# Side-chain swaps in a minibinder for methenyl tetrahydrofolate cyclohydrolase

The surface covered by this 90-residue minibinder is a group of helices on methenyl tetrahydrofolate cyclohydrolase from Eubacteriales, where nonpolar side chains lie among charged and polar ones. Every structure and binding outcome described here is a computational prediction, with nothing measured.

Target sequence: MTKDSSQLMDLSCRDFTELLASKAPVPGGGGASALVASLGAALCNMVGNLTVGKKKYANVEEEIKGLMERITRVQKDLEQLVQEDADSFAPLSAAYKMPTGTEEERAEKDRVMEECLKKASDAPMRIMRRICDIISMIGVFESKGSYIAVSDAGVAAAICSAALRGAALNVFINTKYMKDRDYAAKLNRDAEEMLDIYGPLGDHIYSDVHAKLMEGQEGSING

Starting binder: MQKVKLIDNKDGTITIRVTNDERVSEKTVPANSSPEEVSKVIRELASEVGIKVESIFHIEDGEYLFFVVFARNEDTNEEDPLAAVVPKPS

Co-folded model of the target and the binder:
């Protein structure tokens, strides 16, 4: 039996979801949010690949290529963050198990727990930042990219808006238990600011795509 | 960390603020300024704090105006996009 670590992103989609649905401590909601967002990034590149090389879109080709380079880097960062989020669990779990039989032991556990909570917040915050980057770019893919793929830009907006809220919860679950309330408050403000800007931005992009697809179909909803 | 913010002062003006770590530059303009006028101010403020703007994209709907700024931090070479939102004037 091997004892080497496996990379979560090397699993098949089926094996990942089966593991996610199990009692296993990782992956969890944070890794799931990062994976969902990476699919949003991939959808943006799908739009880009269907746009570049087409005569109709020659005037935006260089802009779209530049965005595709940025979104590719974001996708790879999110894929790594699935694993980094999972990797932060083991130190926190070990800290939780530390003894508390003496005052010295309890003080040491408190110190180590605090350090582990602060480190465990790094991946969720970076996941949120990368999702915000995707949402910022979806609007350009939606408005300037090939219309044949406009629904895929809308899907990207919908799933990234949801993933942003999911990643935020992984920040808040850690900040809830920090003793350093100034540090926790700063993380909460940063996360809430991202939600306040990029949540609505993603929702508006989705709504624009929805309106485009429903144009000429207004009676169909009732029929 | 770099940020762009649009602050509705609720007195017919908005404040545009660009931040690069400790460096902050801001300017107050009429709330009914065009997206082009706001974009020009964003470029000016970004230059003052060491952020080179490559392009600005705006998204309009019935209630909000969004600005997405594609820029590079001249100190760190950070290229993360920046976004800001403000309600459209009534």

Each design makes one swap in the reference, meaning the best binder so far, beginning with the starting sequence.

## 1. F66I

What happens when isoleucine replaces F66 on the binder's strand 5?

The swap is computed to be unfavorable. F66 rests against target P200, L201 and H204, whereas the isoleucine design cannot be placed reliably. The broad ring probably spans this patch better than a shorter, branched side chain.

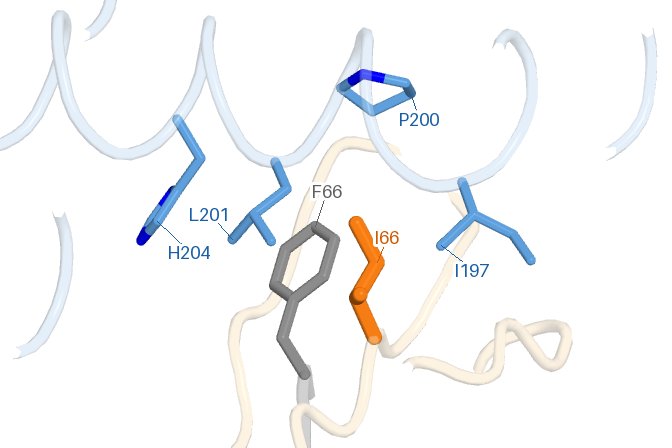
F66I, with the old side chain in gray, the new one in orange and target I197, P200, L201 and H204 in blue. The close-ups each come from a single predicted structure, whose polar contacts are dashed; a bond that most other predictions lack is treated as absent in the text.

## 2. F70R

How does arginine fare in place of F70, also on strand 5?

It is expected to reduce affinity. The phenylalanine sits against target L67, R70 and M137, and without it the binding arrangement becomes uncertain. A positive charge likely suits neither the two nonpolar residues nor the target's own arginine.

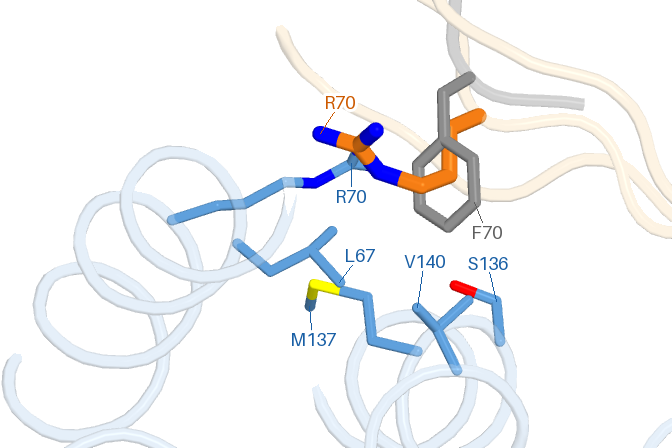
F70R beside target L67, R70 and M137.

## 3. P81A

What does alanine do in place of P81 on strand 6?

P81A is computed to be strongly favorable, and this design becomes the reference. Proline touches target D133 and S136 and makes a backbone hydrogen bond to R129. Alanine keeps that bond and adds backbone bonds to D133 and S136, although binder E79 loses its backbone bond to target R70. Proline lacks an amide hydrogen, so supplying one while removing the ring plausibly lets the strand bond more closely to the helix.

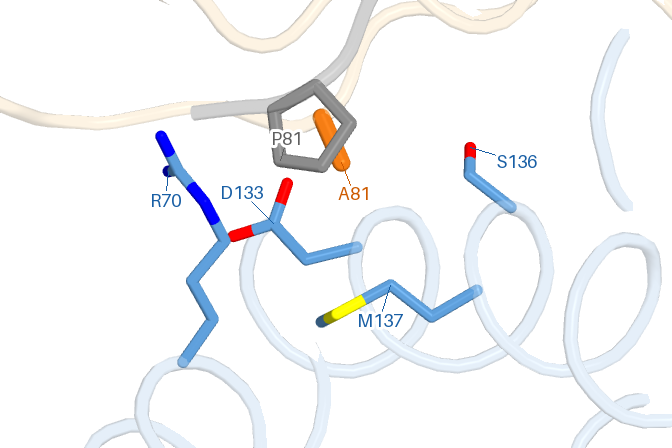
P81A beside target R70, D133 and S136.

## 4. F70E

How does binder position 70 respond to glutamate?

A large drop in affinity is expected. The ring that meets target L67, R70 and M137 is gone, and no dependable arrangement emerges. Glutamate could in principle pair with the target's arginine, but both charges fare poorly here, suggesting that nonpolar packing matters more.

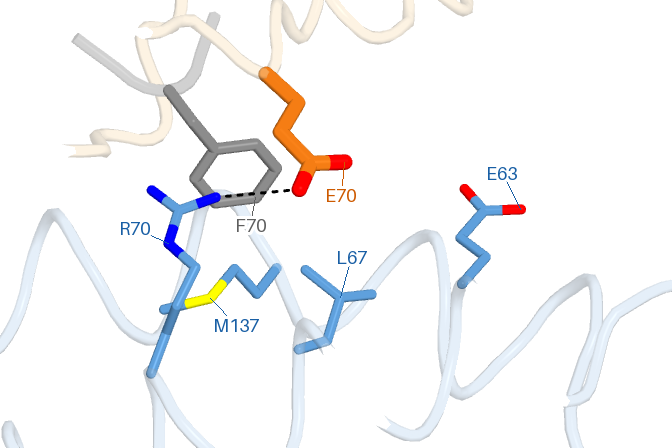
F70E beside target E63, L67, R70 and M137.

## 5. F57K

What follows when F57 on strand 4 becomes lysine?

The result is computed to be highly unfavorable. In the reference, F57 lies against the target's E63, L67 and V140. Lysine forms a salt bridge with that glutamate, which apparently cannot repay the lost packing.

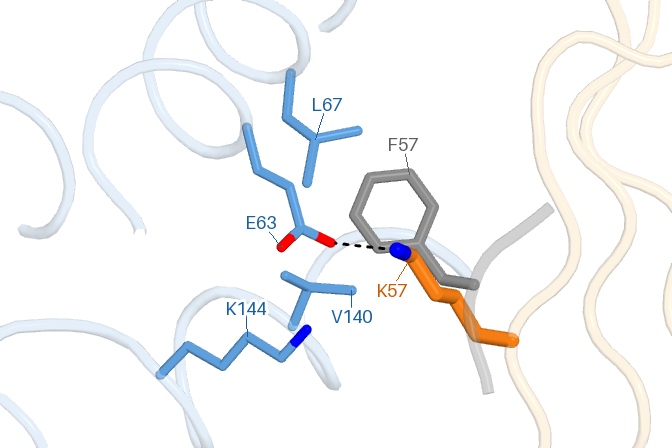
F57K beside target E63, L67 and V140.

## 6. F57L

And what does leucine do at the same position?

It too is expected to reduce affinity sharply. Leucine only grazes target V140. Elsewhere, binder K5 gains a salt bridge to target E193 and binder D80 loses one to target R129, among other shifts. Together, the two swaps suggest that position 57 needs the ring's size and shape as well as its nonpolar character.

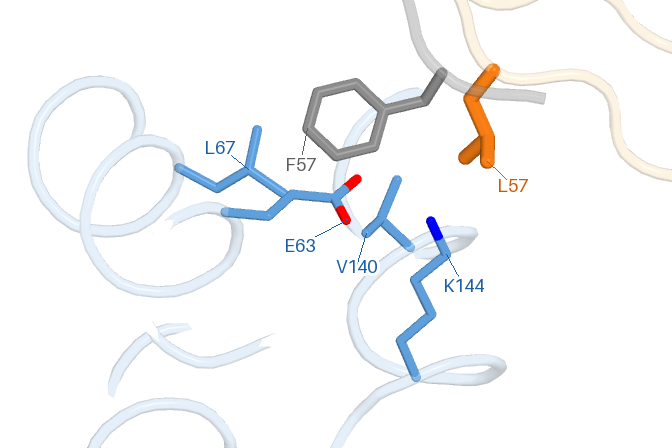
F57L beside target E63, L67 and V140.

## 7. I59V

Does shortening I59 on strand 4 to valine matter?

Predicted affinity is essentially unchanged, and the reference keeps isoleucine. Both side chains contact target V140 and S143, and valine also meets K144. Either branched, nonpolar residue seems adequate.

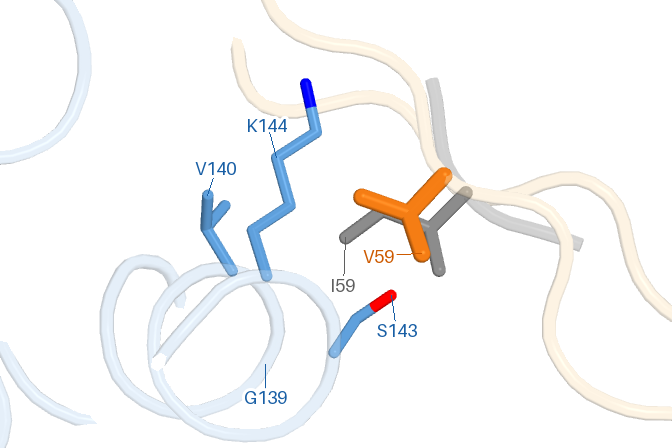
I59V beside target V140, S143 and K144.

## 8. D80L

What is the effect of leucine in place of D80 on strand 6?

The swap is computed to be about neutral and is not carried forward. Aspartate forms a salt bridge with target R129 but sits near the like-charged D133. Leucine has neither interaction and bonds through its backbone to target R70, while binder A81 loses its hydrogen bonds to target D133 and S136. The gains and losses may cancel.

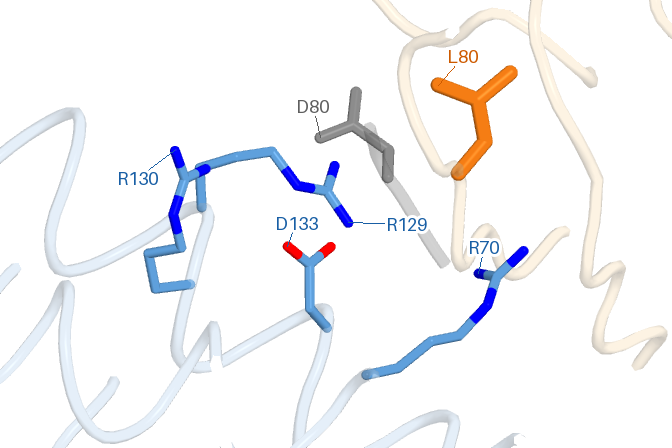
D80L beside target R70, R129 and D133.

## 9. A81V

How does valine compare with alanine at binder position 81?

Valine is expected to reduce affinity greatly. A81 bonds through its backbone to target R129, D133 and S136, while the valine design finds no convincing placement. A branched side chain may hold the strand too far from the helix.

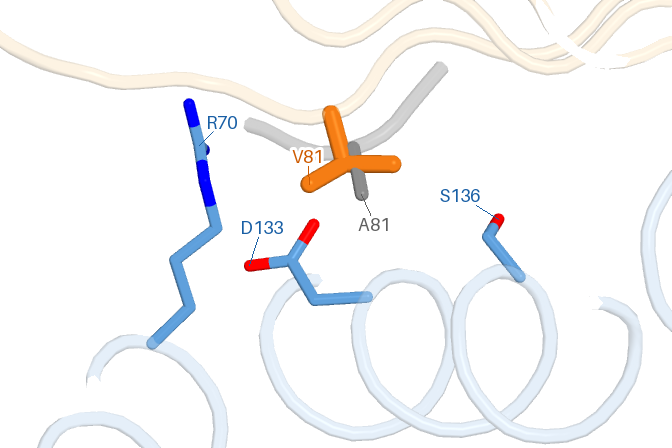
A81V beside target R70, D133 and S136.

## 10. M1Q

What happens when M1, in the binder's opening loop, becomes glutamine?

M1Q is computed to be unfavorable. Methionine lies along target D190, E193 and M194, whereas glutamine makes no lasting contact. The binder shifts, its F57 leaving target E63 and meeting G139 and S143. The nonpolar methionine may therefore help fix the binder's position.

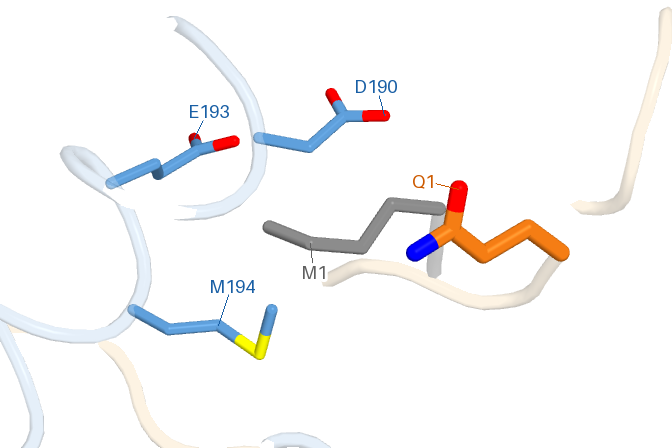
M1Q beside target D190, E193 and M194.

## 11. V68Q

How does glutamine fare in place of V68 on strand 5?

It is expected to reduce affinity substantially. Valine sits against target S136, and with glutamine the complex is no longer predicted with confidence. A longer, polar side chain is probably hard to bury in this space.

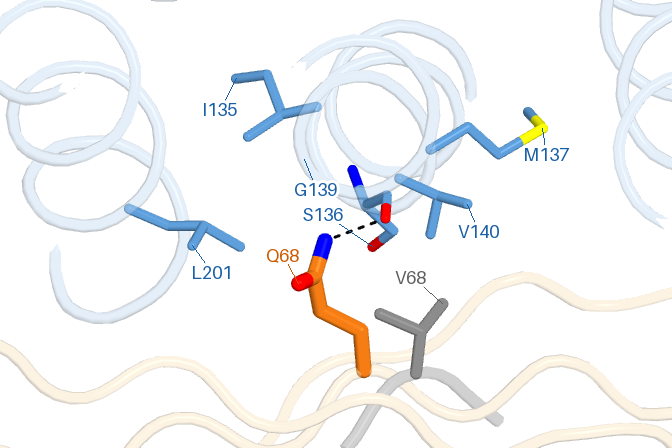
V68Q beside target S136, M137 and V140.

## 12. V85F

What does phenylalanine do in place of V85 on strand 6?

This swap is expected to enhance affinity greatly, and it joins P81A in the reference. Valine has no consistent target contact, but phenylalanine reaches target I197 and L201. Binder E63 also comes to rest on target H204. The larger ring likely buries nonpolar surface beyond valine's reach.

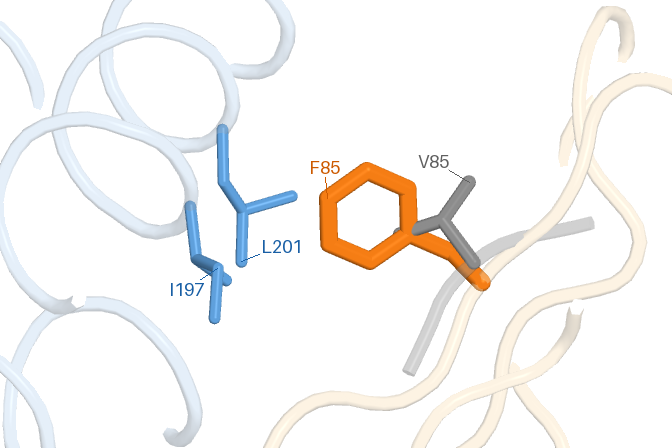
V85F beside target I197 and L201.

## 13. E63R

What comes of reversing the charge of the binder's loop residue E63?

The reversal is computed to be unfavorable. Glutamate lies against target H204, which arginine only brushes. Loosening that contact may account for the difference.

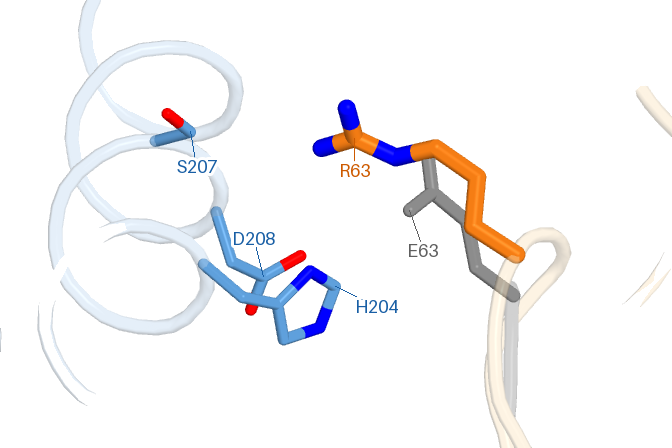
Binder swap E63R beside target H204, S207 and D208.

## 14. D61Q

How does glutamine compare with D61 in the same loop?

D61Q is expected to reduce affinity. Aspartate hydrogen-bonds to target H204, despite lying near the negative D208. Glutamine still touches H204 but bonds to target E142 instead. Binder I59 gains a contact, while binder F57, E63 and F85 lose theirs with target K144, H204 and I197, respectively. These losses seem to outweigh any relief from repulsion.

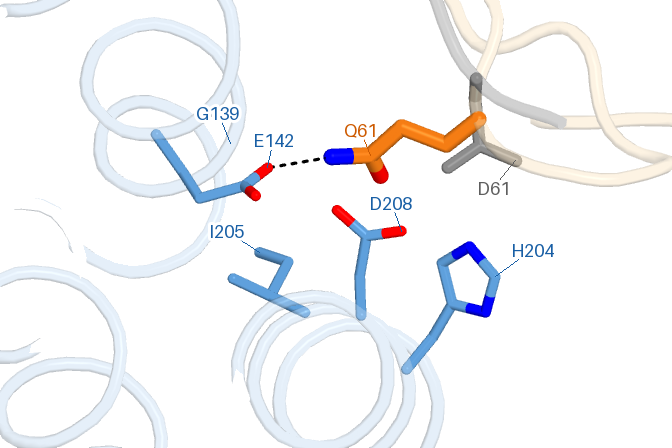
D61Q beside target E142, H204 and D208.

## 15. A81T

What does threonine do at binder position 81?

It is computed to be strongly unfavorable. Threonine keeps the backbone bond to target R129 and hydrogen-bonds to D133, but alanine's backbone bonds to D133 and S136 disappear. Binder M1, I59 and E63 also lose contacts. As with valine, branching near the backbone probably spoils a close fit.

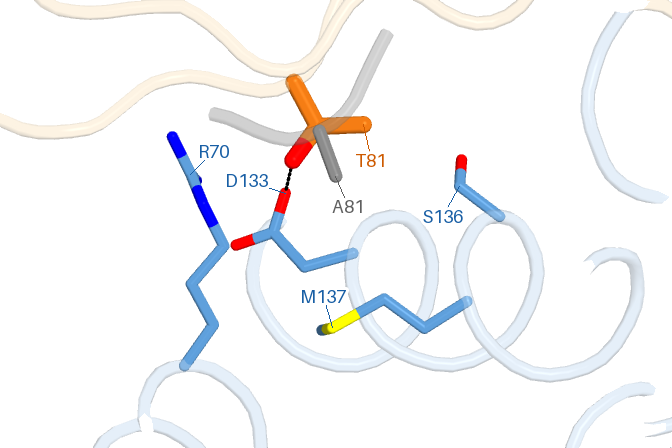
A81T beside target R70, D133 and S136.

## 16. A83V

What follows when A83, further along strand 6, becomes valine?

A steep fall in affinity is expected. Alanine nestles against target Y198 and bonds to it through the backbone, while the valine design has no well-defined placement. There may be too little room for the extra methyl groups.

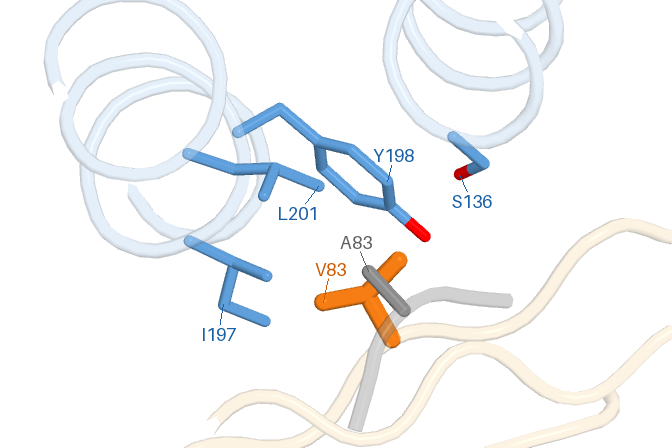
A83V beside target S136, Y198 and L201.

## 17. E79K

How does lysine fare in place of E79 on strand 6?

The swap is computed to be highly unfavorable. Glutamate forms salt bridges with target R70 and R73 and a backbone bond to R130. With lysine, no reliable complex is predicted, plausibly because attraction to the arginines turns into repulsion.

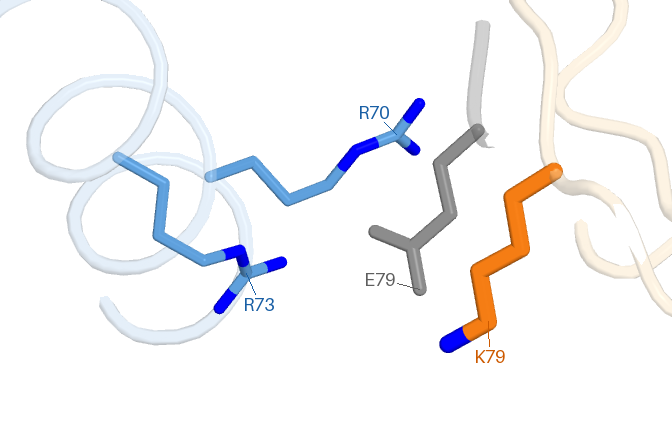
E79K beside target R70 and R73.

## 18. D80S

What is the effect of serine at binder position 80?

D80S is expected to enhance affinity and enters the reference. Aspartate forms salt bridges with target R129 and R130 but lies close to D133, whereas serine only skims R129 and D133. The contacts alone do not explain the gain. Leucine also removes the charge without benefit, so serine's small size or polarity may matter alongside reduced repulsion.

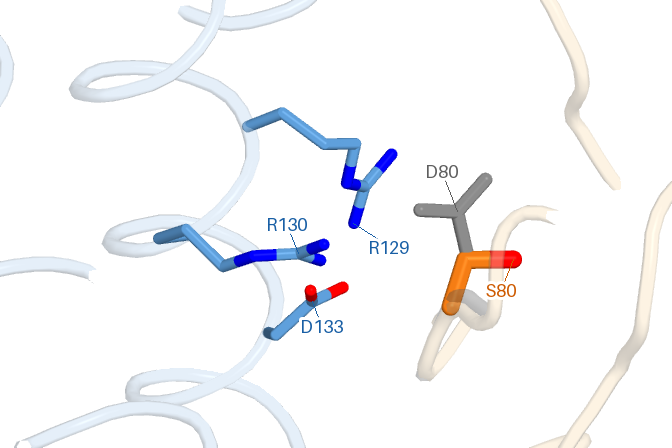
D80S beside target R129, R130 and D133.

## What this target wants from a binder

The best design is P81A+V85F+D80S. It is computed to be far more favorable than the start, and its interface is predicted with confidence.

Final sequence: MQKVKLIDNKDGTITIRVTNDERVSEKTVPANSSPEEVSKVIRELASEVGIKVESIFHIEDGEYLFFVVFARNEDTNEESALAAFVPKPS

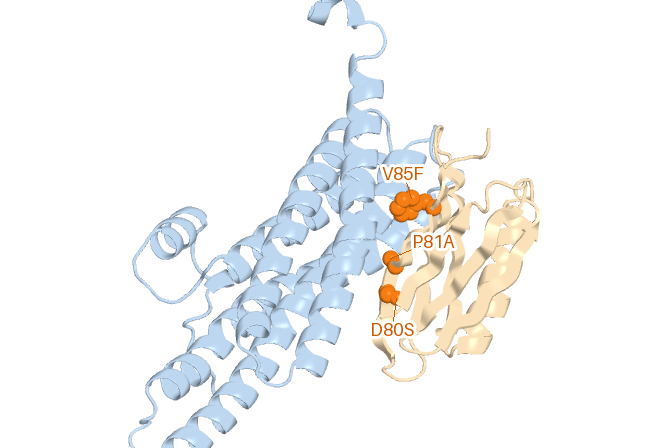
The final complex, with the target in pale blue, the binder in pale orange and the side chains that differ from the start as orange spheres.

The predictions favor aromatic rings over the target's nonpolar patches: binder F57 on target V140 and its neighbors, F70 on target L67 and M137, F66 on target L201, and F85 on target I197 and L201. Binder M1 and V68 are favored over glutamine, and position 59 accepts isoleucine or valine.

On strand 6, the predictions favor alanine at 81 and 83, where the backbone bonds to the target, and a small, neutral serine at 80. Acidic side chains are preferred at binder 79, facing target R70 and R73, and at 61 and 63, beside target H204. Binder K3 and E54 form salt bridges with target E193 and R70, respectively, though no swap tests them.

The predictions argue against shrinking the rings at binder 57 and 66, placing charge at 57 or 70, and reversing the charge at 63 or 79. They also disfavor proline at 81 and branched side chains at 81 or 83.